Biochemist: Which surface of the target does this minibinder cover?

Structural biologist: It covers one face of a helix and the neighbouring strands of a eukaryotic ribosomal protein/NADH dehydrogenase domain-containing protein. The structures and binding outcomes are all predictions, with no affinity measurements behind them.

Biochemist: Here is the target: MASKLALNAAVSELRFVLCQSSPSSAGTREFVSKSYEAIKKANPRLPVLIREAAGAEPSLFVRTAPQGVEKRLSLANLNAADVKKALESLAK

And here is the 88-residue starting binder: GEEEEEERRLEEFLRRMFEHAGIKSPKKRRRLRRIFRKLAKNDDVDFGLFLLENGKPIPILVIKNENNKEAHELVDRAFSILYEEEEQ

Folding the sequences together gives this model.
């Protein structure tokens, strides 16, 4: 059972920026690879975007409606468990 | 040339995306193709794949310049269409 499944109803977009090869994105890659389908299943209308940016600092962006406020958090060097905590912190 | 290669990459990406997302509606496919063709002409956009833990590839967009407002607007519109109900 994945406790991260139900996000705040006001969340209108998740965006993960990551690098497919860098060590600083390793936890982000692990989290997304393991959790993407569960997130989509729990939040079927929520866009979950994965953006590659070679050399870029891995980041999580959470957009909320109706005001369109966007929050950003660095995911650099976080392990997968800490990435999950970051998602929960921004999206609950 | 490069234009033909870009069109080939676009069509391959779309085929994978339609299969991944289960998109069968010709109208929805046509709308998405139109938007993604505009994205493909944007020099700050590329197409890629991300492998899930089970080995399943997810088509992804690569945006090389976060300040490109047109790329962001087109991506937002494309994902709005993707998450519409089957009737669209």
């Amino acid at each position: 059972m994945a406790s991260k499944l139900a996000l705040n109803a006001a969340v209108s977009e998740l965006r993960f920026v990551l690098c497919q090869s860098s060590p600083s994105s390793a936890g982000t890659r692990e989290f997304v690879s393991k959790s993407y389908e569960a997130i989509k299943k729990a939040n079927p209308r929520l866009p979950v975007l994965i953006r590659e940016a070679a050399g870029a600092e891995p980041s999580l962006f959470v957009r909320t409606a109706p005001q369109g406020v966007e929050k950003r958090l660095s995911l650099a060097n976080l392990n997968a468990a800490d990435v999950k905590k970051a998602l929960e912190s921004l999206a609950k | 040339g490069e234009e033909e290669e870009e069109e080939r990459r676009l069509e391959e990406f779309l085929r994978r995306m339609f299969e991944h997302a289960g998109i069968k509606s010709p109208k929805k496919r046509r709308r998405l193709r139109r938007i993604f063709r505009k994205l493909a002409k944007n020099d700050d956009v590329d197409f890629g794949l991300f492998l899930l833990e089970n080995g399943k590839p997810i088509p992804i967009l690569v945006i090389k310049n976060e300040n490109n407002k047109e790329a962001h607007e087109l991506v937002d519109r494309a994902f709005s269409i993707l998450y519409e109900e089957e009737e669209q």

How do they meet?

Structural biologist: The binder's first strand lies against the target's helix, its second runs along target residues I50 to E52, and its third helix reaches the target's P47 and L49. Each trial is compared with the baseline, meaning the best design so far.

Biochemist: The first trial is E53→L + I63→H. Binder loop residue E53 makes a backbone hydrogen bond with target S33 and touches K34, while I63, on the second strand, rests against target R51. What happens?

Structural biologist: The modelled interface deteriorates sharply, and no reliable binding arrangement emerges. Losing an acid beside the target's lysine could matter, as could disturbing the packing on its arginine, but the two changes cannot be separated.

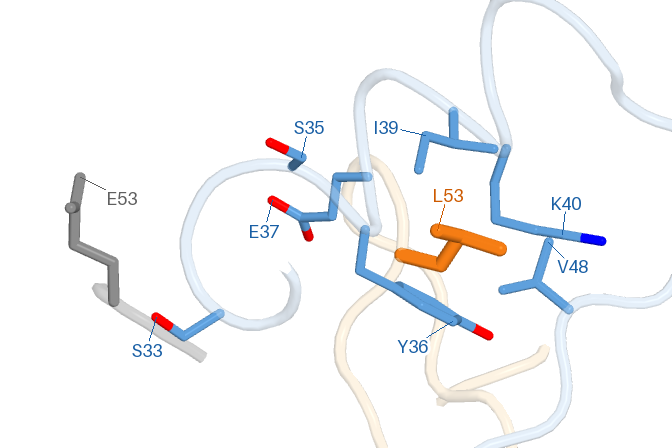
E53→L is overlaid on the earlier pose near target S33, Y36 and E37, with the old side chain gray, the new one orange and target residues blue. Here and below, any dashes link polar atoms that lie close in one sampled model; the text counts only contacts that most of the models share.

Biochemist: What about F50→R + N54→V? On the binder's first strand, F50 nestles among target L18, R29, V32, S33 and I50. Loop residue N54 only grazes target E37.

Structural biologist: This variant is predicted to bind far more weakly and cannot be placed with confidence. Arginine probably suits a largely hydrophobic patch beside target R29 poorly, though the valine may contribute.

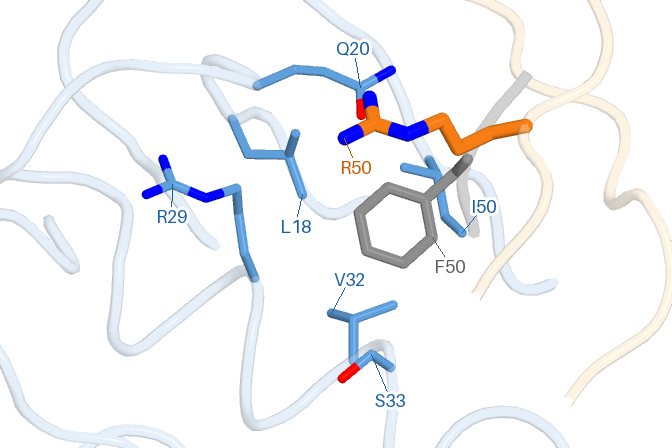
F50→R is overlaid on the earlier pose among target L18, R29, V32 and I50.

Biochemist: And V62→I, where the second strand leans on target E52?

Structural biologist: The modelled interaction is essentially unchanged, so the baseline keeps valine. Isoleucine touches the same glutamate, and its extra carbon apparently adds little.

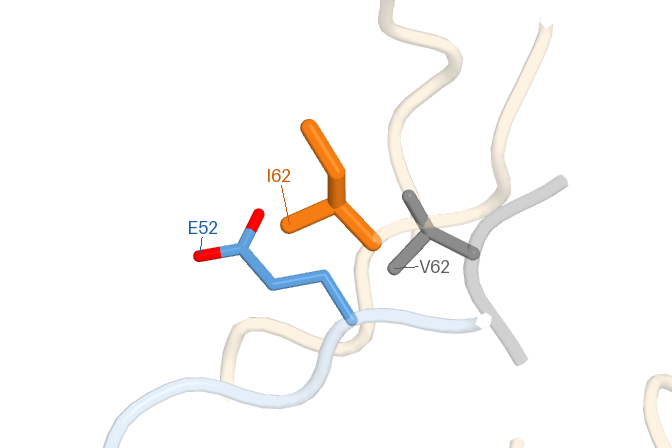
V62→I is shown beside target E52.

Biochemist: A21, in the binder's first helix, has no consistent contact with the target. What does A21→E do?

Structural biologist: The modelled interaction gets stronger, and this becomes the baseline. E21 forms a salt bridge with target K40, suggesting that the longer, acidic side chain reaches a charge alanine cannot use. Elsewhere, binder I63 gains a backbone hydrogen bond with target A54, while binder E66 and E85 lose their respective salt bridges to target R51 and R45.

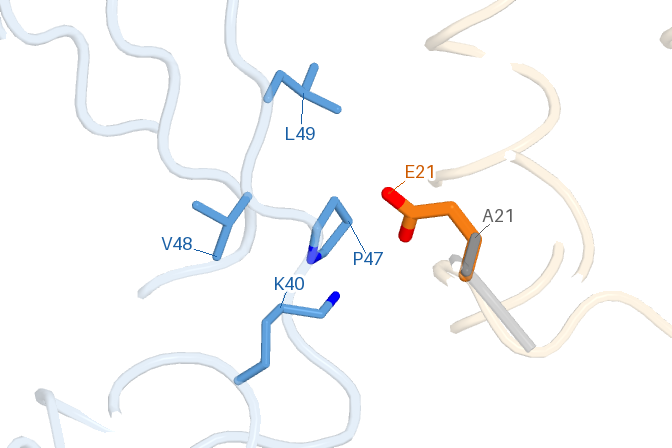
A21→E appears near target K40 and P47, with the old binder overlaid on the new pose.

Biochemist: How does E53→K fare, at the loop position touching target S33 and K34?

Structural biologist: Predicted binding is much weaker, with no dependable pose. A plausible cause is that reversing the charge puts a lysine beside the target's own K34.

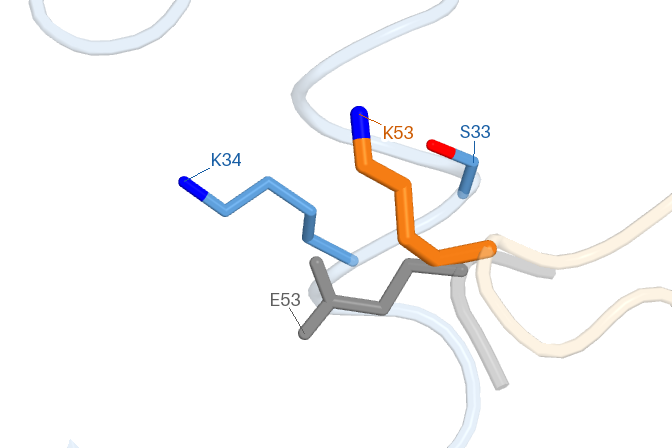
E53→K is shown with target S33 and K34.

Biochemist: The binder's I60 sits on the second strand, against target I50. What follows from I60→P?

Structural biologist: The modelled interface deteriorates severely, leaving the binder's placement uncertain. Proline lacks an amide hydrogen and restricts the backbone, so it probably distorts this strand.

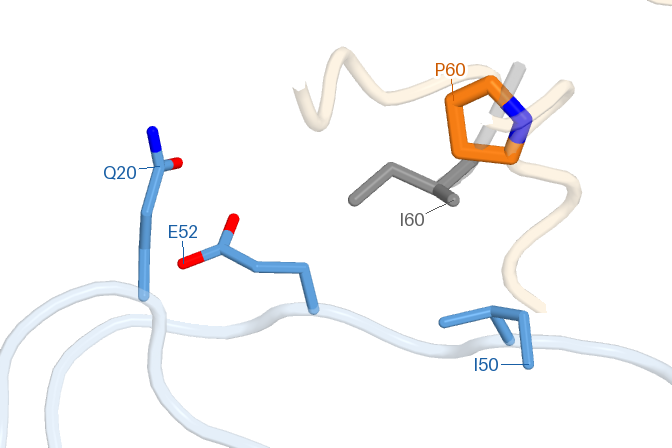
I60→P is shown near target Q20, I50 and E52.

Biochemist: On the first strand, L52 contacts S33, Y36 and E37 of the target's helix. What about L52→D?

Structural biologist: The modelled interaction gets far weaker, and no convincing complex forms. Aspartate likely sacrifices hydrophobic contact with target Y36 while bringing negative charge close to E37.

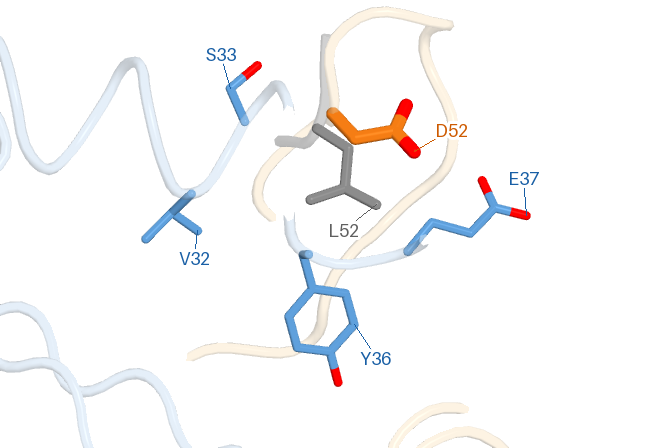
L52→D faces target S33, Y36 and E37.

Biochemist: Take L51→A + F79→A. First-strand L51 just brushes target S33, and third-helix F79 lies against target L49 and R51.

Structural biologist: That design is predicted to bind more weakly, and its pose is unreliable. Losing the aromatic contact is one possible cause, but trimming either side chain could also loosen the binder's own fold.

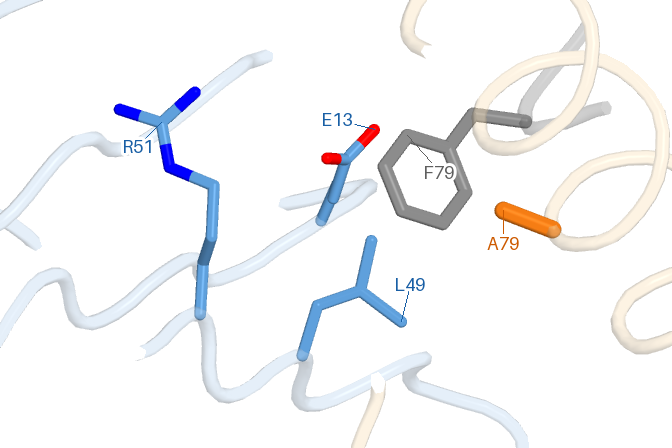
F79→A is shown with target E13, L49 and R51.

Biochemist: Does F50→H alter anything in the patch around target L18, V32 and I50?

Structural biologist: It makes the modelled interaction much weaker, with no settled pose. Histidine is aromatic but smaller and more polar, which suggests that a ring alone is insufficient here.

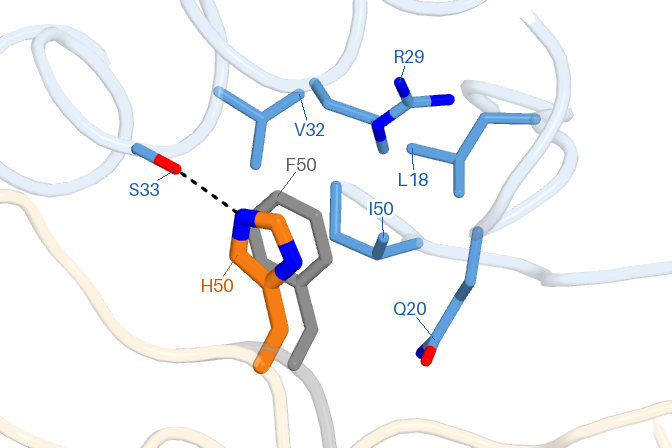
F50→H sits among target L18, R29, V32 and I50.

Biochemist: What about E53→K + I60→K? The glutamate touches target S33 and K34, and the isoleucine touches target I50.

Structural biologist: The modelled interface deteriorates, so neither change is kept. Binder K53 retains the old contacts, and K60 still touches target I50 while adding packing and a salt bridge with E52. Binder L61 gains a backbone hydrogen bond with target I50 and binder Y83 reaches target E13, but F50 loses contact with target L18. The setback is smaller than with E53→K alone, so the new bridge may partly compensate.

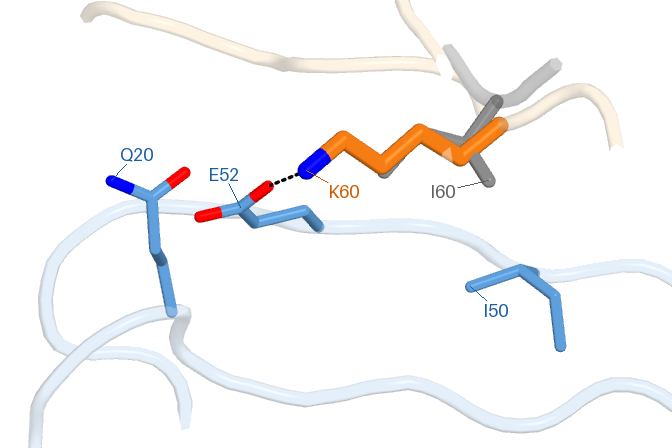
I60→K is shown near target Q20, I50 and E52.

Biochemist: And V62→F, at the second strand's contact with target E52?

Structural biologist: It is predicted to bind more weakly, without a trustworthy pose. Since isoleucine is tolerated, the ring may be too bulky, or the strand may prefer a beta-branched residue.

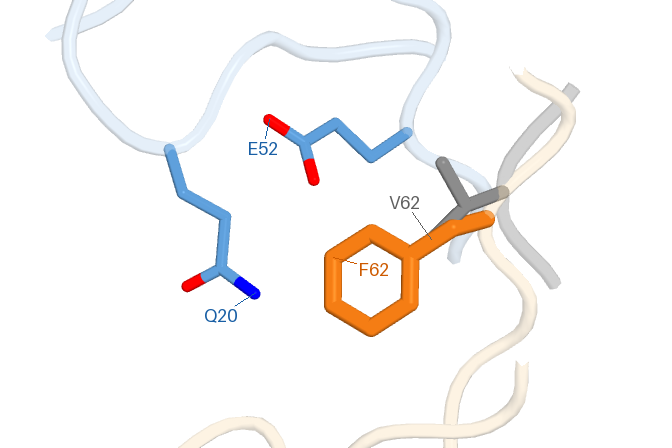
V62→F appears beside target Q20 and E52.

Biochemist: How does L52→F do against target S33, Y36 and E37?

Structural biologist: The modelled interface deteriorates greatly, and the binder finds no clear position. Hydrophobicity alone seems inadequate, perhaps because a rigid ring fits poorly where leucine meets the helix.

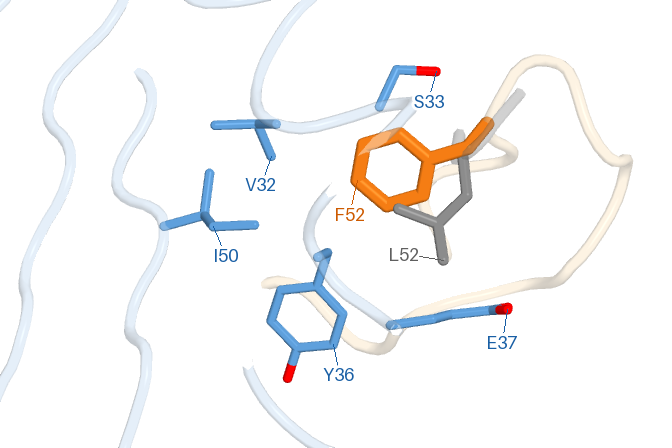
L52→F is shown with target V32, S33, Y36 and E37.

Biochemist: Its neighbour L51 has only that glancing contact with target S33. What does L51→M do?

Structural biologist: Predicted binding stays about level, and leucine remains in the baseline. Methionine also just skims the serine, so this side chain probably contributes little directly.

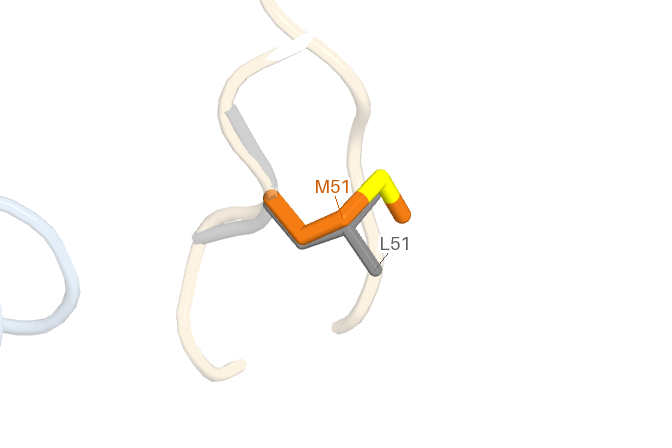
L51→M is shown with no target residue close enough to draw.

Biochemist: And L52→R, replacing the leucine that lies against target S33, Y36 and E37?

Structural biologist: The modelled interaction becomes far weaker, with no credible pose. Arginine could in principle pair with target E37, but leucine's compact, nonpolar shape appears to matter more.

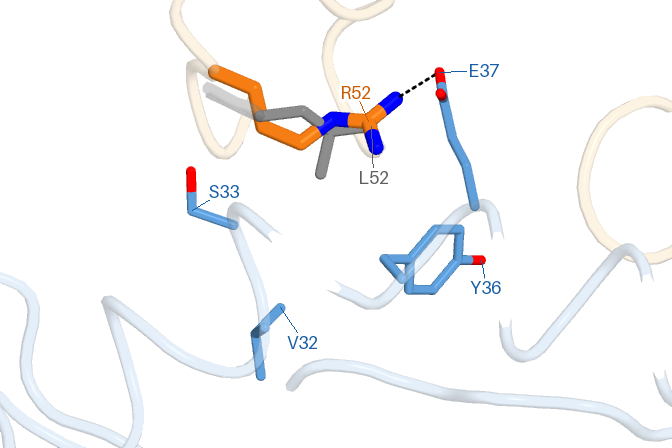
L52→R faces target S33, Y36 and E37.

Biochemist: In the current baseline, binder loop residue E66 has no lasting target contact. What comes of E66→G?

Structural biologist: The design is predicted to bind much more tightly and becomes the baseline. G66 makes a backbone hydrogen bond with target A54. On the binder's third helix, H72 gains a hydrogen bond to target R51, and D76 a salt bridge with target R15. Glycine allows backbone angles that other residues disfavor, which may let the loop and the following helix settle closer.

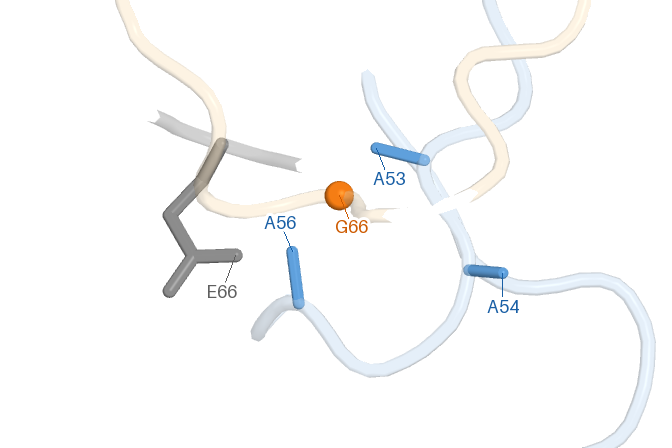
E66→G appears near target A53, A54 and A56, with the old binder overlaid on the new pose.

Biochemist: Consider L52→I + Y83→H. The leucine now touches target Y36 and E37, and the third-helix tyrosine rests on target P47 and L49.

Structural biologist: The modelled interface deteriorates badly, and the pose becomes uncertain. Isoleucine's different branching may fit poorly, consistent with the other replacements of L52, but the smaller, more polar histidine could also be responsible.

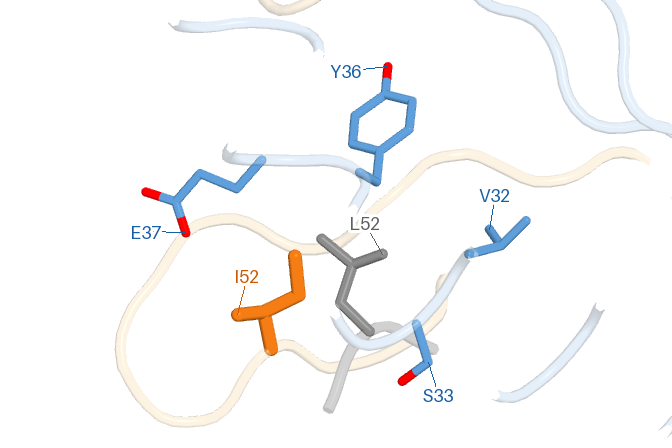
L52→I is shown with target V32, S33, Y36 and E37.

Biochemist: What about H72→R + D76→P in the third helix? H72 hydrogen-bonds to target R51, and D76 forms salt bridges with target R15 and R51.

Structural biologist: The modelled interaction gets much weaker. Neither new residue holds a target contact, binder G66 loses its bond to target A54, and binder V75 comes away from target R51. Proline removes the acid and may bend the helix, while arginine may be repelled by the target's arginines. Their separate effects are unknown.

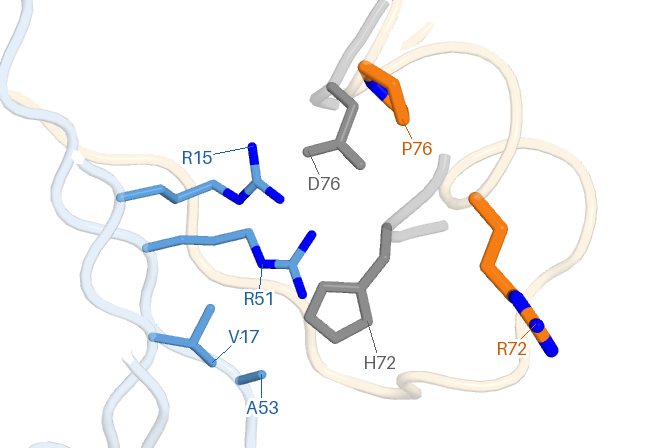
H72→R + D76→P is shown near target R15, V17, R51 and A53.

Biochemist: How does F50→I fare, where the ring contacts target L18, R29, V32, S33 and I50?

Structural biologist: It is predicted to bind far more weakly. Isoleucine keeps the contacts with target L18 and I50 but loses the helix residues. Apparently it lacks phenylalanine's reach across the patch.

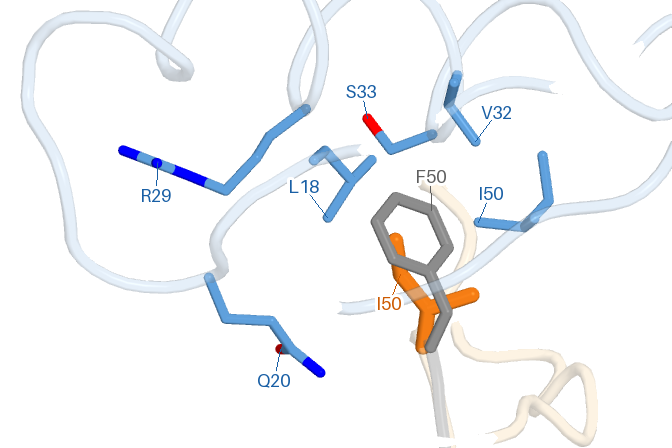
F50→I sits among target L18, R29, V32, S33 and I50.

Biochemist: And H20→E + I60→M? First-helix H20 touches and hydrogen-bonds to target Y36, while I60 contacts target I50.

Structural biologist: The modelled interface improves, and both changes are kept. Binder E20 preserves the Y36 contacts and adds a backbone-mediated hydrogen bond with target K40. M60 spreads across target Q20, I50, R51 and E52, plausibly because it is longer and more flexible, though neither change can take sole credit.

Binder E21 picks up its K40 salt bridge again and touches target P47, and F50 reaches target Q20. In exchange, binder L49 loses its hydrogen bond to Q20, V62 leaves target E52, and Y83 leaves target L49.

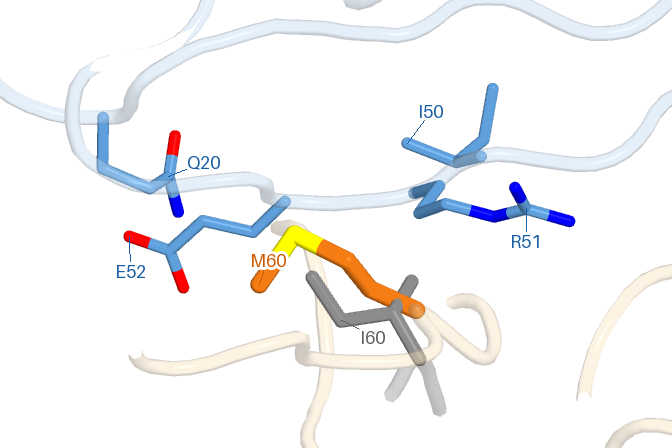
I60→M is shown with target Q20, I50, R51 and E52.

Biochemist: Which design is best overall?

Structural biologist: The one carrying H20→E + A21→E + I60→M + E66→G, which is predicted to bind much more tightly than the start, in a confidently modelled complex.

Its sequence is: GEEEEEERRLEEFLRRMFEEEGIKSPKKRRRLRRIFRKLAKNDDVDFGLFLLENGKPIPMLVIKNGNNKEAHELVDRAFSILYEEEEQ

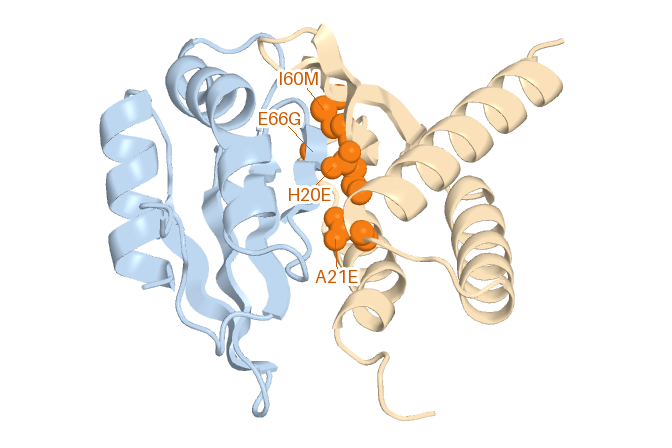
The whole final complex shows the target in pale blue and the binder in pale orange, with side chains that differ from the start as orange spheres.

Biochemist: So what does this target want from a binder?

Structural biologist: The predictions favor closely fitted hydrophobic side chains on the binder's first strand: F50 spanning the target's helix and strands, and L52 against target Y36. They also favor backbone pairing, from binder L61, I63 and a flexible G66 to target I50, E52 and A54, with M60 packing alongside and F79 covering target L49.

Around that core, they favor binder acids facing the target's basic residues: E21 at K40, E53 near K34, and D76 between R15 and R51. Binder E20 and H72 supply hydrogen bonds to target Y36 and R51, respectively.

Conservative changes at binder positions 51 and 62 look neutral. The predictions argue against replacing F50 or L52, reversing the charge at 53, putting a bulky ring at 62, or placing proline in the second strand and possibly the third helix.